The starting design is a 63-residue minibinder, two helices joined by a loop, that lies along a largely helical, hydrophobic face of a phage holin family protein from Clostridiaceae.

Target sequence: MKEMLIEIFNCAVDIIQLCLNKGIWLLGTILGIVLSEIGYPKEILIFIVTLIVFDLISKQYSIIMKSYKRFTIALYFQGWKDKHLTSRSLKNGICVKVLLYLPVLYTANKCSVLPQIVYGSTISNILYTILALVELTSILENFIDAGFTNLKPLLKFLKNKQKKLINDNSKKNS

Starting binder sequence: SSLEKKLLEVLKLLVDSTFVIGERGIQNNPEAQKIVSENTKAIRKLIEEMFEELEEQDKKDGN

Predicted starting complex, target first:
């Protein structure tokens, strides 16, 4: 247990060092500004973070299930030893999501509070819903890959919902 | 099975919360905010219970 926490802490330190070693100062400044503007309502931010964390958990679960056909905490640790789980794969997953989701979250928040945007609350809700559906779809794909094939109808339903939501926004004049 | 039941409940709460956001909206809607907040707390509690079950299982397996 404590060794696992130390390993997680060391992974976090490596991510921080990577951010400091590149000309990421511009990216860090942009992230700081966007984070200060992300806020309301905080319930949706907490929910989106919960989705992102659970998607990460589901991905690691699927990797262990593919590798060993069962999941225990001992096999999770073995997955790190056998390099089925790596710090690079974790960093890539988190960094890509932060870079893609922060602008969307910022836009959704600003659409809801700027009075100049006539349908601001509607656009904000659509953006939040698309983000949530993307994460839910990823979570379901991970569990289907892990062997929960009875979730395939739910995945198909969510993908149809996502496509319908995007198409309805494209056809505003209908 | 107990882990599987809790996993399915987490998925149900995630889907329900997503539909609340999509159908009711979250901005200036205190009822929707309350539903999403309560569901998120329930999800967190379920994940903690699943982790506790995995720790007990690991302990029985001699780790």
């Amino acid at each position: 247990m404590k060794e696992m926490l130390i390993e997680i802490f060391n992974c976090a330190v490596d991510i921080i060092q990577l951010c400091l070693n590149k000309g990421i100062w511009l990216l860090g400044t942009i992230l700081g500004i966007v984070l200060s503007e992300i806020g309301y309502p905080k319930e949706i931010l907490i929910f989106i973070v919960t989705l992102i964390v659970f998607d990460l958990i589901s991905k690691q679960y699927s990797i262990i299930m593919k590798s060993y056909k069962r999941f225990t905490i001992a096999l999770y640790f073995q997955g790190w030893k056998d390099k089925h789980l790596t710090s690079r794969s974790l960093k890539n997953g988190i960094c890509v999501k932060v870079l893609l989701y922060l602008p969307v979250l910022y836009t959704a928040n600003k659409c809801s509070v700027l009075p100049q945007i006539v349908y601001g609350s509607t656009i904000s809700n659509i953006l939040y819903t698309i983000l949530a559906l993307v994460e839910l779809t990823s979570i379901l794909e991970n569990f289907i890959d892990a062997g929960f094939t009875n979730l395939k109808p739910l995945l198909k339903f969510l993908k149809n919902k996502q496509k319908k939501l995007i198409n309805d926004n494209s056809k505003k004049n209908s | 099975s107990s882990l599987e039941k809790k996993l399915l409940e987490v998925l149900k709460l995630l889907v329900d919360s997503t539909f609340v956001i999509g159908e009711r909206g979250i901005q200036n809607n205190p009822e929707a905010q309350k539903i999403v907040s309560e569901n998120t707390k329930a999800i967190r509690k379920l994940i903690e219970e699943m982790f506790e079950e995995l720790e007990e299982q690991d302990k029985k397996d001699g780790n």

All structures and binding changes described here are computed predictions, not experimental observations.

The binder's first helix supplies most of the interface. Its L7, V10, L11, L14, V15 and T18 cover a nonpolar stretch that includes target F54, L136, L140 and F143, while its S17 and I21 meet target F47 and its F19 rests against target F157 and K161. In the binder's loop, I26 and Q27 sit near target P41. The second helix runs back past target E43, F47 and F54 to reach target F71, I73 and A74. Each step makes one or more swaps in the binder and is compared with the baseline, the best design so far.

The first step, G22E, is predicted to boost binding. The glycine, at the end of the first helix, offers only a backbone hydrogen bond to target T129. Glutamate lays a side chain against T129, forms a salt bridge with target K161 and hydrogen-bonds through its backbone to target N125. Nearby, binder I26 loses its bond to N125, while binder Q27 gains bonds to target N109 and Y128. The benefit plausibly comes from filling empty space with a residue that also suits a helix better than glycine. G22E joins the baseline.

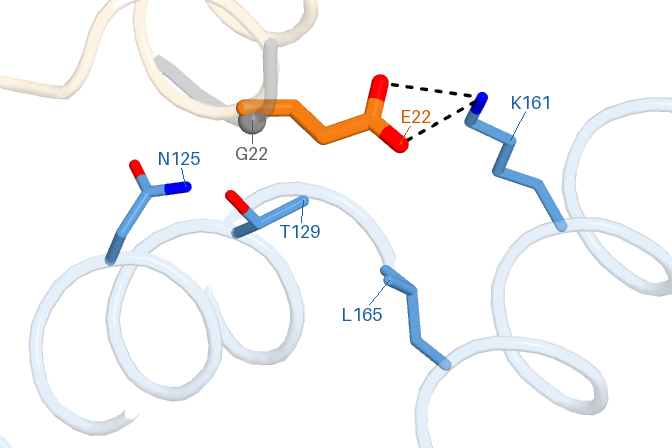
G22E beside target N125, T129, K161 and L165, with the old residue in gray, the new one in orange and the target's residues in blue. Each close-up shows one of several predicted models, with close polar atoms joined by dashes; the description keeps to bonds found in a majority of the models.

S17W/F19V/N63I is predicted to diminish binding sharply, and the variant cannot be placed reliably on the target. In the baseline, binder S17 sits against target F47, where tryptophan may be too bulky. Valine would probably fall short of target F157 and K161, which binder F19 reaches. N63, at the binder's tip, only grazes target A74 and seems the least likely cause, though no swap is tested alone.

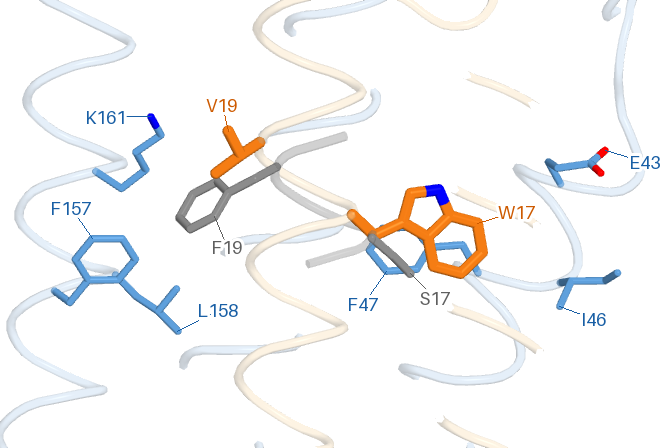
F19V and S17W with target E43, I46, F47, F157, L158 and K161.

With L14M, the prediction is a boost in binding. This position lies in the middle of the first helix, where leucine touches target F47, L51, F54 and L136. Methionine keeps all but F47. Elsewhere, binder T40 gains contact with target I46, and binder Q27 loses its bond to target Y128. A flexible, unbranched side chain may fit this hydrophobic patch more comfortably, but the contacts alone do not explain the gain. M14 is carried forward.

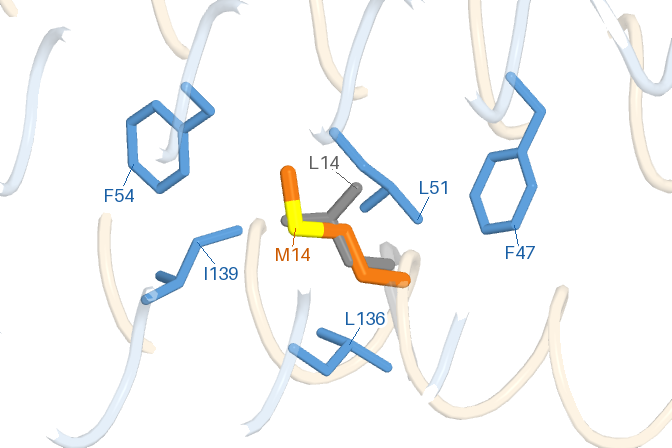
L14M among target F47, L51, F54, L136 and I139.

A large predicted loss of binding follows L7F/V15P/I21V, which yields no dependable pose. Binder L7 normally nestles among target F54, F143 and F148, where another ring could be crowded, and valine would shorten the reach of binder I21 toward target I44 and F47. Binder V15 only brushes target L136 and L158, but proline there removes a backbone hydrogen bond in the middle of the main binding helix. Any of these could contribute.

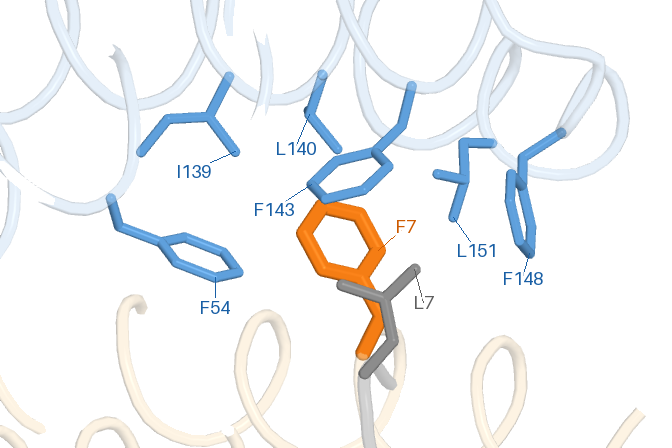
L7F, overlaid on the earlier design's pose, with target F54, I139, L140, F143, F148 and L151.

L7I/V10Y/R24T is also predicted to diminish binding greatly. Isoleucine at binder position 7 keeps target F143 and F148 but loses F54. Tyrosine at 10 still meets F54, and position 24 stays at the fringe of target N125. Binder E22 loses a contact with target L165, and new ones appear from binder L3 to target Y61, binder I43 to target T50 and binder D61 to target R70, the last a salt bridge. These additions do not compensate, which suggests that the fit around F54 matters more, though the cause is not isolated.

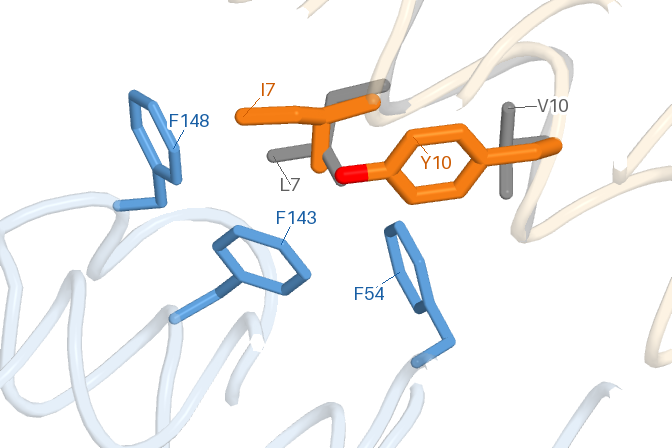
L7I and V10Y beside target F54, F143 and F148.

For V15S/I47R/D61L, predicted binding diminishes. Serine at binder position 15 retains only a faint contact with target L136. Arginine at 47, on the second helix, keeps target F54 and adds I57, while position 61 has no lasting contact either way. Binder M14 picks up target I139, and binder E22 again loses target L165. Putting a hydroxyl and a charge against nonpolar surface is a likely cost, since polar groups shed water there without finding a partner.

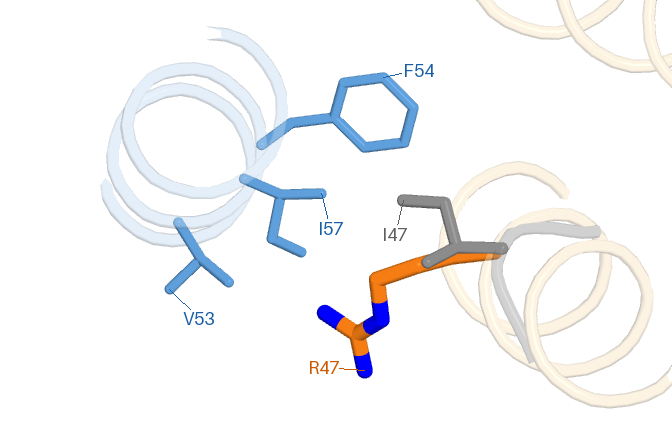
I47R next to target V53, F54 and I57.

S37H/R44K/I47M leaves predicted binding about the same. On the binder's second helix, position 37 still only skims target E43, and position 44 target I46 and T50. Methionine at 47 takes over isoleucine's contact with target F54, consistent with a site that accepts another sizeable nonpolar residue. Binder T40 loses target I46 with no evident net cost, and the baseline stays.

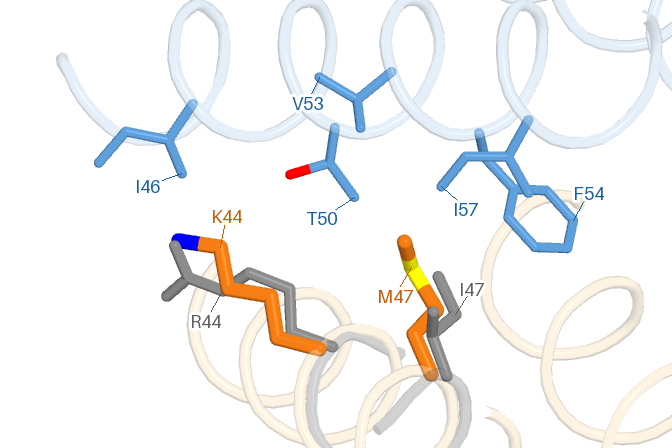
I47M and R44K with target I46, T50, V53, F54 and I57.

L54I likewise makes no real difference to predicted binding. Either side chain, late in the binder's second helix, leans on target F71. This loop contact seems indifferent to where the side chain branches, and leucine remains.

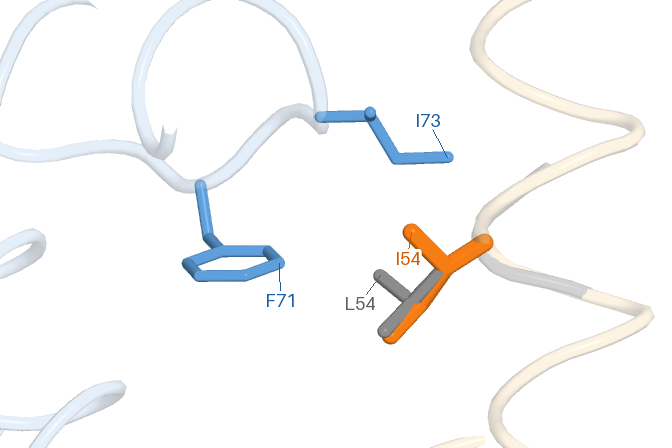
L54I near target F71 and I73.

The next step, E4V/L8Y/F51I, is predicted to boost binding. Near the start of the first helix, valine replaces a charged residue against target F148. Binder L8 hardly reaches target L151, whereas tyrosine lies against both F148 and L151 and hydrogen-bonds to target N150. On the second helix, isoleucine gives up the contact binder F51 makes with target I57. A ring with a polar tip suits the mixed surface around N150, so tyrosine is an appealing explanation, but the credit belongs to the group. All three swaps enter the baseline.

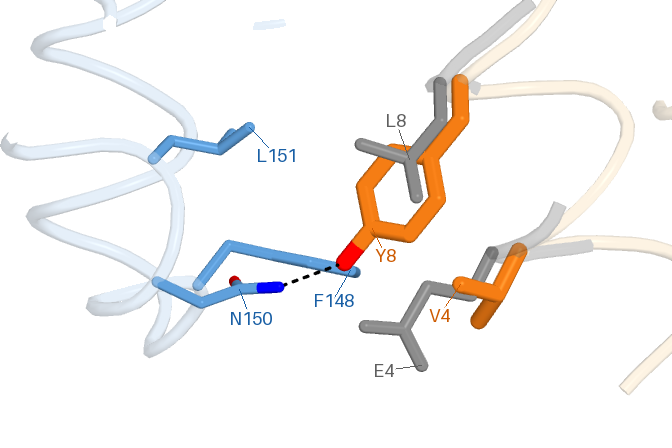
L8Y and E4V beside target F148, N150 and L151.

Predicted binding is essentially unchanged by V15I. The larger residue keeps target L136 and extends to L154 and L158, but binder Y8 loses target L151. The gain and loss may offset each other, and valine stays.

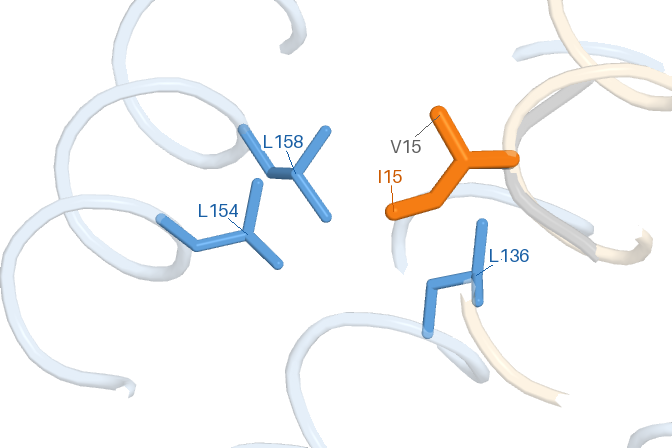
V15I facing target L136, L154 and L158.

V10P is predicted to diminish binding severely, leaving no trustworthy placement for the binder. The valine it replaces rests on target F54 from within the first helix. Proline cannot donate a backbone hydrogen bond and tends to kink helices, so it probably disturbs the whole row of interface residues. Here the loss traces to a single swap.

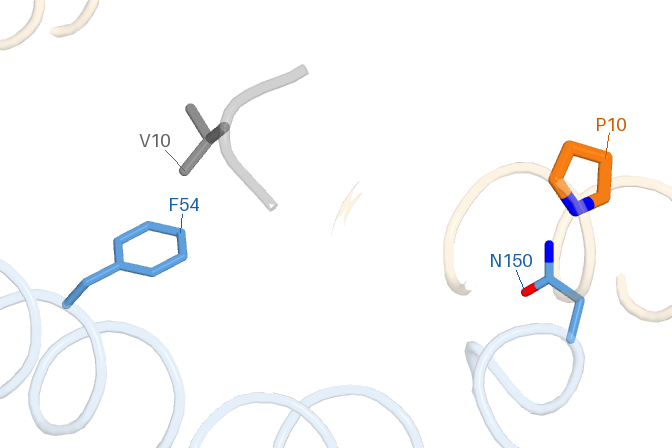
V10P, overlaid on the earlier design's pose, with target F54 and N150.

Y8T/I21Q/G25R brings a steep predicted drop in binding, again without a credible pose. Threonine is probably too short to replace binder Y8 at target F148, N150 and L151. Glutamine puts a polar group where binder I21 covers target I44 and F47. Binder G25 lies close to target N125, and its flexibility may help the loop turn. Both ends of the first helix change at once, so the causes cannot be separated.

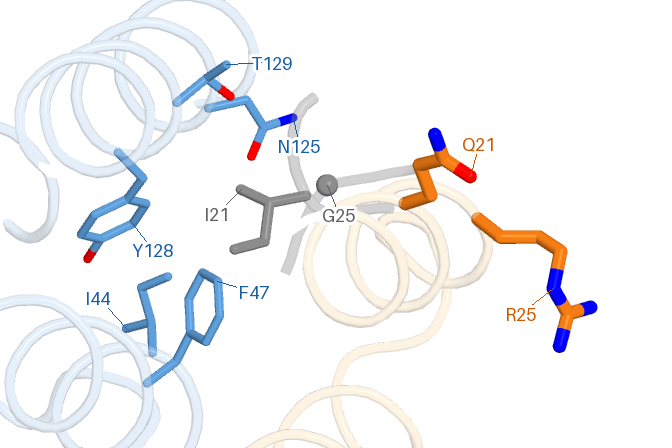
I21Q and G25R, overlaid on the earlier design's pose, with target I44, F47, N125, Y128 and T129.

With Q27H, predicted binding holds steady. In the baseline, this binder loop glutamine touches target S112 and hydrogen-bonds to target S124. Histidine does both and adds target P41 and Y128, while binder V36 gains target E43. The extra contacts bring no clear benefit, perhaps because the shared hydrogen bond matters more. Glutamine is retained.

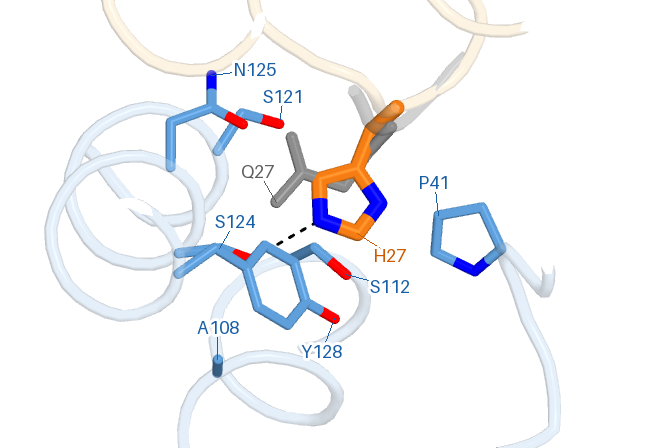
Q27H among target P41, A108, S112, S121, S124, N125 and Y128.

E22L has little effect on predicted binding. Leucine gives up the salt bridge to target K161 but lies against target T129 and L165, and farther away binder D58 loses a bond to the backbone of target I73. The salt bridge is therefore replaceable, and the earlier gain over glycine more likely reflects having a helix-friendly side chain against T129. E22 remains in the baseline.

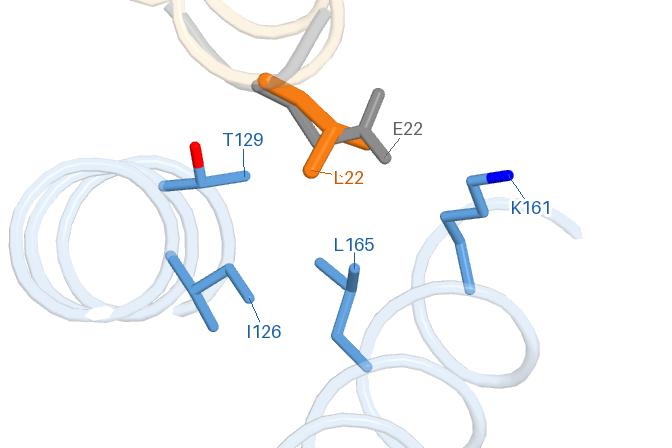
E22L with target I126, T129, K161 and L165.

E55Y neither boosts nor diminishes predicted binding appreciably. Both residues, late in the binder's second helix, make only glancing contact with target I73. The ring apparently finds little to cover, and the swap is not kept.

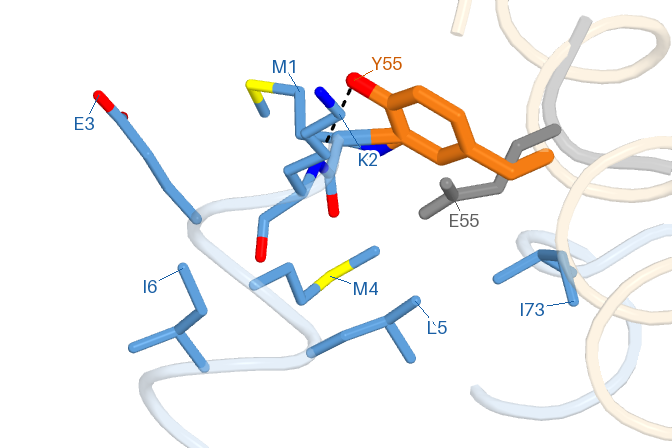
E55Y with target I73 and the target's M1 through I6.

I47V/E55D/D58L is predicted to diminish binding. Valine at binder position 47 still touches target F54, though with a smaller side chain, and aspartate at 55 falls away from target I73. Leucine at 58 stays against I73 but loses the hydrogen bonds that aspartate makes to the backbone of target I73 and A74. Leaving those loop backbone groups without a partner is a plausible cost, although the other swaps may share it.

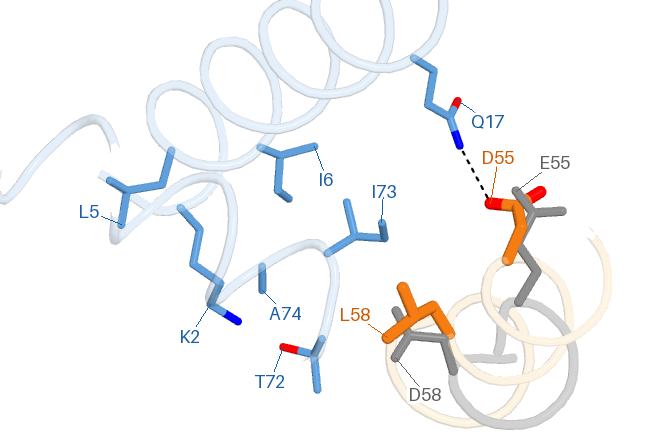
D58L and E55D with target K2, L5, I6, Q17, T72, I73 and A74.

The best design overall combines E4V/L8Y/L14M/G22E/F51I. It is predicted to bind far better than the starting design, with a confidently modelled interface.

Final binder sequence: SSLVKKLYEVLKLMVDSTFVIEERGIQNNPEAQKIVSENTKAIRKLIEEMIEELEEQDKKDGN

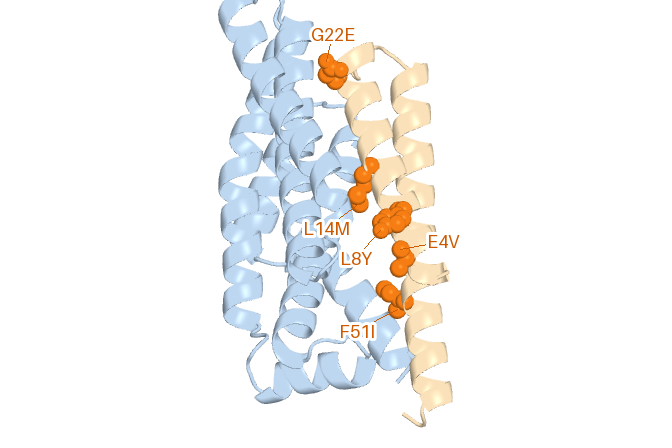
The whole final complex, with the target in pale blue, the binder in pale orange and the side chains that differ from the start as orange spheres.

For this target, the predictions favor an unbroken helix laying nonpolar side chains along target F47, F54, L136, L140 and F143. Binder L7, V10, L11, M14, T18 and I21 carry that face, with methionine preferred to leucine at 14 and either valine or isoleucine at 15. At one end, binder V4 and Y8, favored as a group with I51, cover target F148, and the tyrosine bonds to target N150. At the other, binder F19 meets target F157, and position 22 does better with glutamate or leucine than with glycine. Glutamine or histidine at binder 27 supplies a hydrogen bond to target S124. On the binder's second helix, isoleucine or methionine at 47 and leucine or isoleucine at 54 serve equally, and D58 is worth keeping for the backbone of target I73 and A74.

The clearest thing to avoid is proline within the first helix. On the weaker evidence of grouped swaps, the predictions also disfavor bulky rings at binder 7, 10 and 17, smaller residues at 8 and 19, and polar or charged ones at 15, 21 and 47. Extra contacts at the margins do not by themselves boost predicted binding.